A nanobody against a RING-type E3 ubiquitin transferase

A helical leucine, flanked by two more leucines and about one turn from a glutamate, marked the modelled nanobody site on this RING-type E3 ubiquitin transferase from Oikopleura dioica. All structures and substitution effects described here were computed, not measured.

Target sequence: MPNIFDQLHKEGKQLFEAKKYHQARQSFSEALLLSPDDPSMFCCGKILCSMNQANMGQALSDAEEFVGLCPNDFNAHHYLGLVHMSLDNHEDALNALATANRLKLAQDKSYAEFPSEDDDVFV

Starting nanobody: QVQLQESGGGLVQAGGSLRLSCAASGRTFSILAMGWFRQAPGKEREFVAAVIVSSGRTYNADSVKGRFTISRDNAKNTVSLQMNSLKPEDTAVYYCAAVSREIGRFSRKTYWGQGTQVTVSS

Backbone model:
Amino acid sequence: MPNIFDQLHKEGKQLFEAKKYHQARQSFSEALLLSPDDPSMFCCGKILCSMNQANMGQALSDAEEFVGLCPNDFNAHHYLGLVHMSLDNHEDALNALATANRLKLAQDKSYAEFPSEDDDVFV
Amino acid sequence: QVQLQESGGGLVQAGGSLRLSCAASGRTFSILAMGWFRQAPGKEREFVAAVIVSSGRTYNADSVKGRFTISRDNAKNTVSLQMNSLKPEDTAVYYCAAVSREIGRFSRKTYWGQGTQVTVSS
């Protein structure tokens, strides 16, 4: 049985694919309130909805929320950078995208330097 | 900053009913949503039902739809879960949860009650 958060994400995605961006954003926003452990997919959905509606003020607020909830998630900074690019805020966009890149590289380096027991054993 | 107190758990036979209540205190004006989760022995905690404060809209997990009804009394900051047609698989510790807007930009926190045992015998 899929959990309610998977169902809410699927519902929001279906609305987004149908170009019903206001309804999709509402679904993602409410799912985000109910999903305390993993906000990432709902935050991404909200930002994309706002951008597709050309509501760039809301898109910026949504991207700042994602960074606030998940400051070490490279996707949060990536989406913030995309929003700033769309607003022609070039300095802010470069800063956000550089941050996203540093976070992604740190994640990749961590895997390479400290393989888990599961990663370093051929069975 | 938010305290939650559950009540109403207990032992009931299959097909019976129980009503859980959860009272919130503290910074209740910042609560954005309230709801219920449950955890059976050896299983992960799962979502049961929730209500969104601003819209009044409710959500139920598929496993309880048509049987459980969540309601909220805004004046008393109390959320209730009416559980009908109970089954042995509903046996779990039920936790009240509240999502609160915190001090700090974009800060939110989920507060949990201590849990109340619901046991459904066949």
């Amino acid at each position: 049985m899929p959990n309610i958060f998977d169902q809410l994400h699927k519902e929001g995605k279906q609305l987004f694919e149908a170009k019903k961006y206001h309804q999709a954003r509402q679904s993602f926003s409410e799912a985000l309130l109910l999903s305390p452990d993993d906000p990432s997919m709902f935050c991404c959905g909200k930002i994309l909805c706002s951008m597709n509606q050309a509501n760039m003020g809301q898109a910026l607020s949504d991207a700042e929320e994602f960074v606030g909830l998940c400051p070490n998630d490279f996707n949060a900074h990536h989406y913030l950078g995309l929003v700033h690019m769309s607003l022609d805020n070039h300095e802010d966009a470069l800063n956000a995208l550089a941050t996203a890149n540093r976070l992604k590289l740190a994640q990749d380096k961590s895997y390479a330097e400290f393989p888990s027991e599961d990663d370093d054993v051929f069975v | 900053q938010v305290q939650l107190q559950e009540s109403g758990g207990g032992l009931v036979q299959a097909g019976g009913s129980l009503r859980l209540s959860c009272a919130a205190s503290g910074r209740t004006f910042s609560i954005l949503a309230m709801g219920w989760f449950r955890q059976a022995p050896g299983k992960e905690r799962e979502f049961v039902a929730a209500v969104i404060v601003s819209s009044g809209r409710t959500y139920n997990a598929d496993s309880v739809k048509g049987r459980f009804t969540i309601s909220r009394d805004n004046a008393k900051n109390t959320v209730s879960l009416q559980m009908n047609s109970l089954k042995p698989e509903d046996t779990a510790v039920y936790y009240c949860a509240a999502v609160s807007r915190e001090i700090g930009r974009f800060s939110r926190k989920t507060y949990w009650g201590q849990g109340t045992q619901v046991t459904v015998s066949s």

Numbering is sequential along each chain, not by an antibody scheme. In the starting model, binder L32 in CDR1 rested on target L33. From CDR2, I52, R57 and Y59 gathered around target E30, while framework F47 met target I4. From CDR3, R105 and F106 reached the target's acidic E64 and E65 patch. Each variant was built on the best design so far, called the parent.

The first variant placed S55->N/E102->G on the binder; predicted affinity increased relative to the parent. In CDR2, S55 had only grazed target E30, whereas the longer asparagine hydrogen-bonded to it. CDR3 position 102 had no stable contact before or after, and binder R108 gained packing against target L33. An amide is a good partner for a carboxylate, which may explain the gain, although neither substitution was tested alone. Both were carried forward.

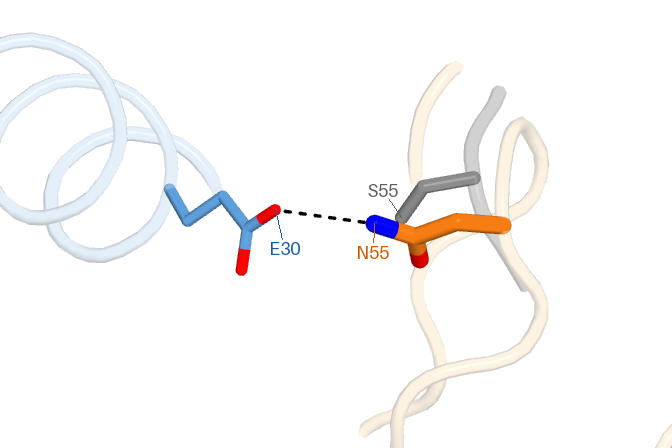
S55->N beside target E30, with the old side chain in gray, the new one in orange and target residues in blue. Each close-up shows one of several predicted models, with close polar atoms joined by dashes; only those that persist from model to model count as bonds in the text.

When V99->A was assessed, the binder was predicted to underperform the parent by a wide margin. V99 in CDR3 had lain against target L33, and with alanine the binder could not be placed reliably. Removing two methyl groups probably left that leucine poorly covered. Valine stayed.

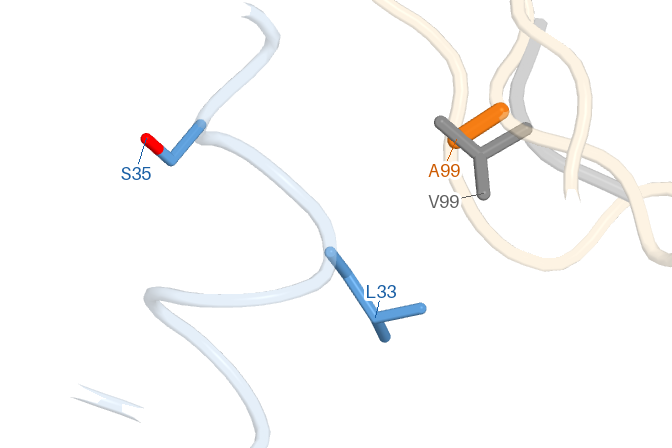
V99->A with target L33 and S35.

According to the model, R108->D likely diminished binding severely. This CDR3 arginine had touched target L33 and formed a salt bridge with E65, though it also lay near the positive K46. The variant had no dependable pose and was dropped. Aspartate offers little nonpolar surface to a leucine and may have been repelled by E65.

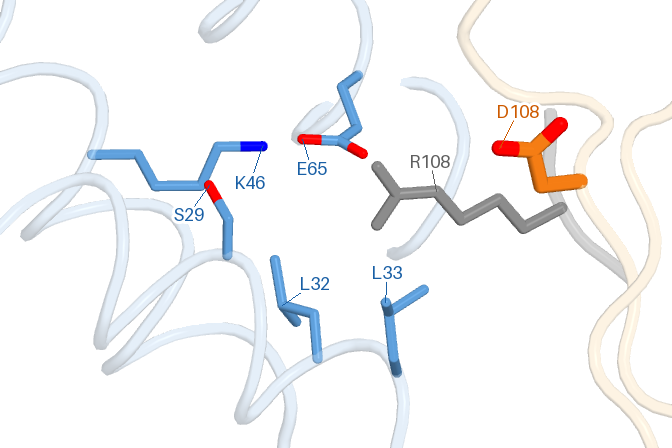
R108->D laid onto the parent's pose, with target L32, L33, K46 and E65.

The model suggested that R108->L enhanced recognition of the target. Leucine kept the packing on target L33 while giving up both the E65 salt bridge and the like-charge encounter with K46. Read alongside the aspartate result, this implied that nonpolar contact mattered more here than charge. L108 joined the parent.

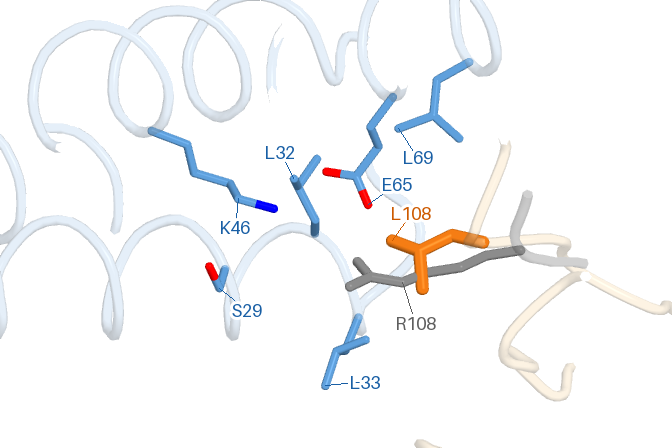
R108->L among target L32, L33, K46, E65 and L69.

Applied to the parent, V99->F was predicted to disfavor binding. The binder adopted a different pose, in which residue 99 met target L94 and L97 instead of L33. The ring was probably too large for the space valine had filled, and it was not kept.

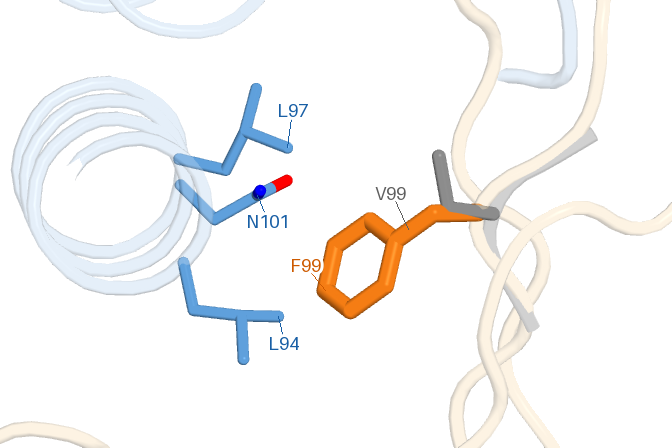
V99->F with target L94, L97 and N101, the parent laid onto the new pose.

The R105->H/L108->W variant was compared with the parent, and its modelled binding was judged worse. In CDR3, R105 by now had no stable contact, and histidine only brushed target S61. Tryptophan extended the reach of position 108 from target L33 to L32 and L69 as well. These broader contacts did not explain the decline, and the parent was retained.

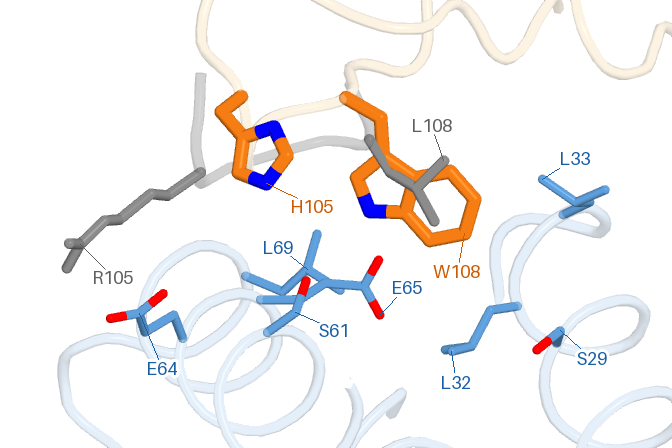
R105->H/L108->W with target L32, L33, S61 and L69.

The next variant placed N55->W/S107->I/T110->V on the binder; predicted affinity fell sharply, and no reliable pose emerged. In the parent, N55 had hydrogen-bonded to target E30, and CDR3 T110 had both touched and hydrogen-bonded to target S35. Nearby S107 had no lasting contact. Losing those polar partners was a plausible cause, but the blame could not be divided. None was kept.

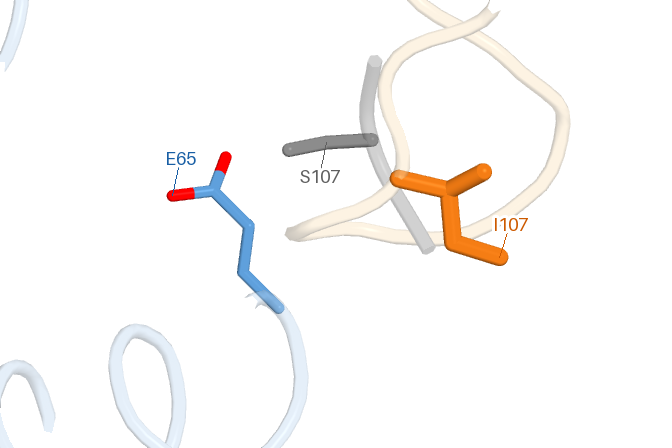
S107->I laid onto the parent's pose, near target E65.

When N55->H/F106->T/L108->F was assessed, the binder was predicted to fall far short of the parent. H55 preserved the hydrogen bond to target E30, and F108 lay against L33 and E65. However, T106 only skimmed target S61 and E65, where phenylalanine had rested on E64, and binder R57 lost its packing on E30. Those losses may have outweighed the added contact at 108. The variant was set aside.

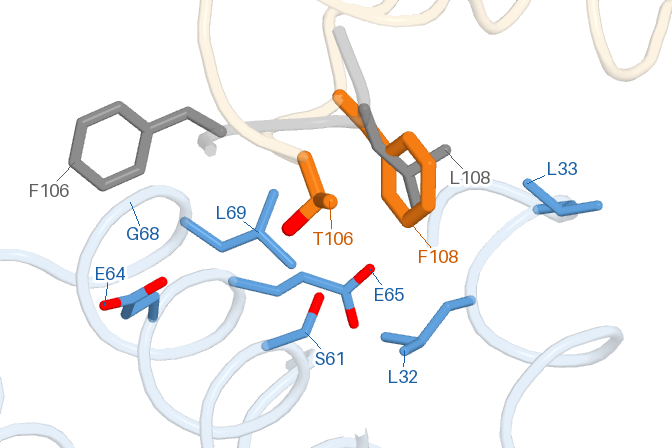
F106->T/L108->F with target L33, S61, E64 and E65.

By the model's account, V99->L/L108->W likely weakened binding greatly. Both parent residues had pressed on target L33, and enlarging them together left no trustworthy pose. Crowding around that leucine was a reasonable inference, and the parent stood.

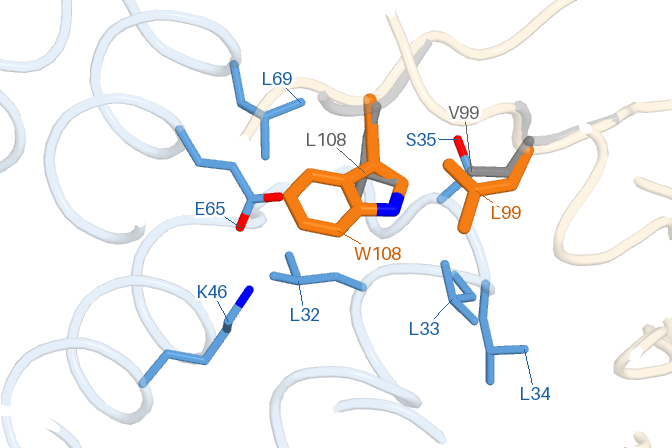
V99->L/L108->W laid onto the parent's pose, with target L32, L33, L34 and S35.

The model suggested that Y59->Q/L108->Y strongly hindered recognition of the target. Y59 in CDR2 had lain across target L8, E30 and L34 and hydrogen-bonded to E30, while L108 had covered L33. The variant could not be positioned with confidence and was discarded. Glutamine lacks tyrosine's broad ring, though the added bulk at 108 may also have contributed.

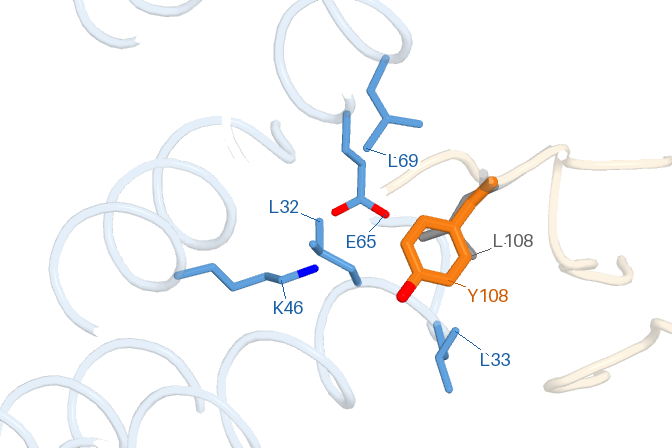
L108->Y laid onto the parent's pose, with target L32, L33, E65 and L69.

Applied to the parent, L32->Q/R57->N/V99->T was predicted to favor binding. In CDR1, Q32 still rested on target L33. In CDR2, N57 replaced arginine's packing and salt bridge at target E30 with a hydrogen bond. T99 kept valine's contact with target L33 and added hydrogen bonds to that residue's backbone and to S35. Threonine has nearly the shape of valine but carries a hydroxyl, so it could plausibly satisfy polar groups without crowding them. Its contribution was not isolated, and all three substitutions were carried forward.

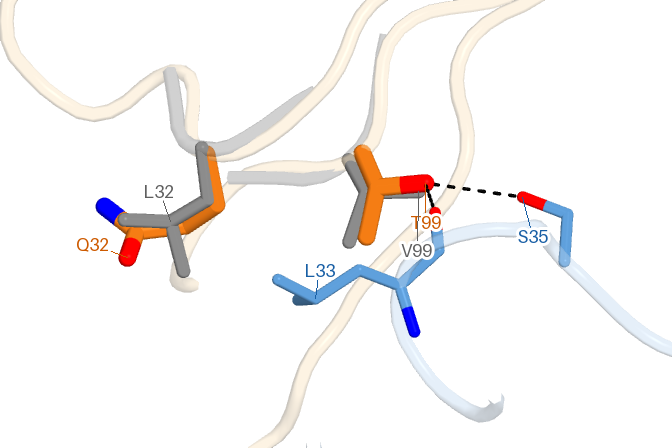
L32->Q/V99->T with target L33 and S35.

The Q32->E/T99->I variant was compared with this new parent, and its computed binding was judged far worse. The pose changed and both residues left target L33, with E32 glancing off M85 and I99 settling on L97. Isoleucine could not make threonine's side-chain hydrogen bonds, and a charged glutamate may have been a poor neighbor for leucine. Neither was adopted.

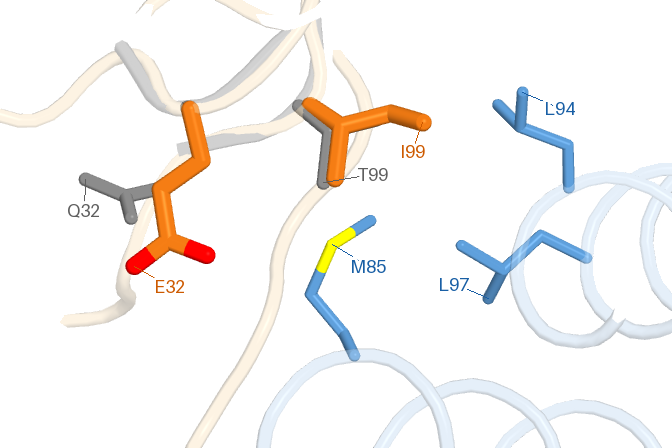
Q32->E/T99->I with target M85, L94 and L97, the parent laid onto the new pose.

Another variant placed N55->Y/F106->V/L108->H on the binder; predicted affinity dropped steeply. The parent residues had supplied, respectively, a hydrogen bond to target E30, packing on E65, and packing on L32 and L33. With no convincing pose for the variant, the cause could not be traced to any one of them. The parent was unchanged.

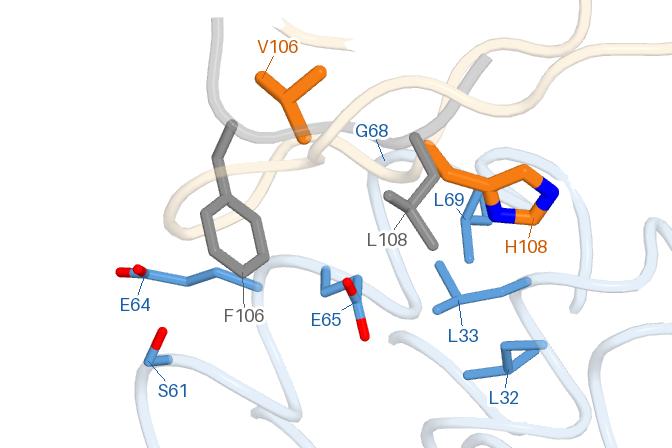
F106->V/L108->H laid onto the parent's pose, with target L32, L33, E64 and E65.

When F106->K was assessed, the binder was predicted to perform much like the parent. Phenylalanine's packing against target E65 gave way to a salt bridge between lysine and E64. This acidic patch apparently accepted either kind of contact about equally, and F106 stayed.

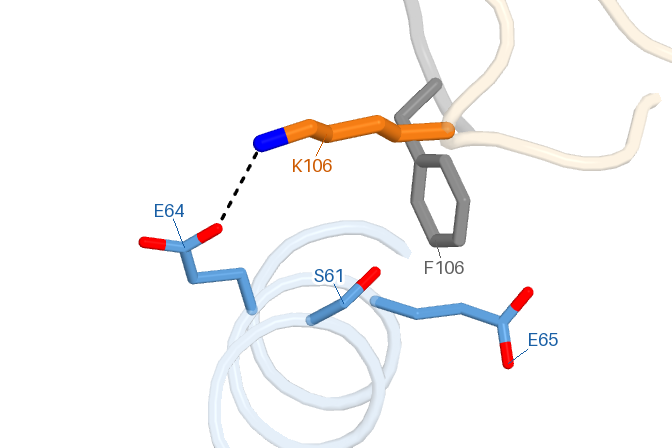
F106->K with target S61, E64 and E65.

According to the model, Y59->S likely diminished binding severely. Tyrosine had packed against target L8 and L34 while hydrogen-bonding to E30, and the serine variant found no reliable pose. Serine retains a hydroxyl but has neither the ring nor the reach, so this lone substitution suggested that a hydroxyl was not enough. Y59 was retained.

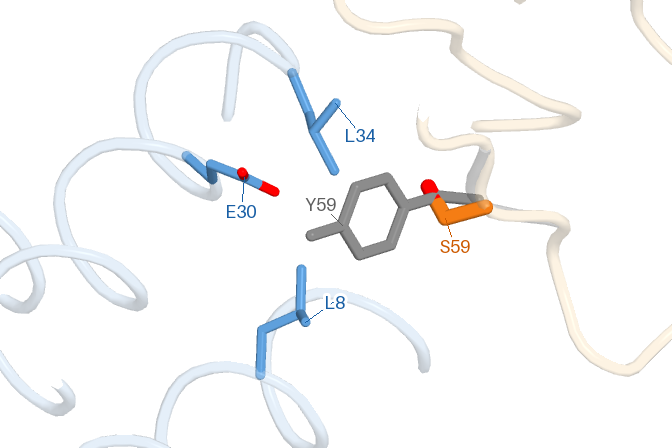
Y59->S laid onto the parent's pose, with target L8, E30 and L34.

The best design overall carried L32->Q/S55->N/R57->N/V99->T/E102->G/R108->L. Its predicted binding was far better than that of the starting nanobody, although the interface was modelled with only moderate confidence.

Final nanobody: QVQLQESGGGLVQAGGSLRLSCAASGRTFSIQAMGWFRQAPGKEREFVAAVIVSNGNTYNADSVKGRFTISRDNAKNTVSLQMNSLKPEDTAVYYCAATSRGIGRFSLKTYWGQGTQVTVSS

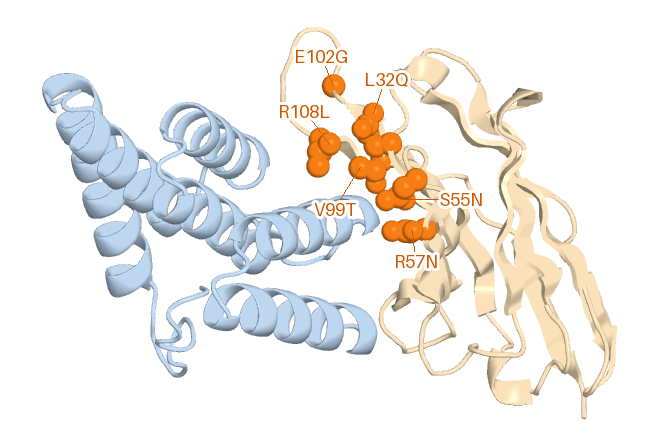
The final complex, with the target in pale blue, the binder in pale orange and side chains that differ from the start as orange spheres.

The predictions favored a binder that surrounded target L33 with modestly sized side chains, here Q32, A33, I52, T99 and L108. Position 99 suited something the size of valine, with threonine also bonding to the target's L33 backbone and S35, and position 108 suited leucine. Target E30 was served by hydrogen-bond donors at binder N55, N57 and Y59, and target S35 by T110 as well. The rings of binder Y59 and F47 covered the nonpolar patch formed by target I4, F5, L8 and L34, while position 106 accepted phenylalanine or lysine.

The predictions argued against alanine or phenylalanine at binder position 99, aspartate at 108, and loss of the tyrosine ring at 59. Leucine or isoleucine at 99 and aromatic side chains at 55 or 108 also fared poorly, though they were tried only alongside other substitutions.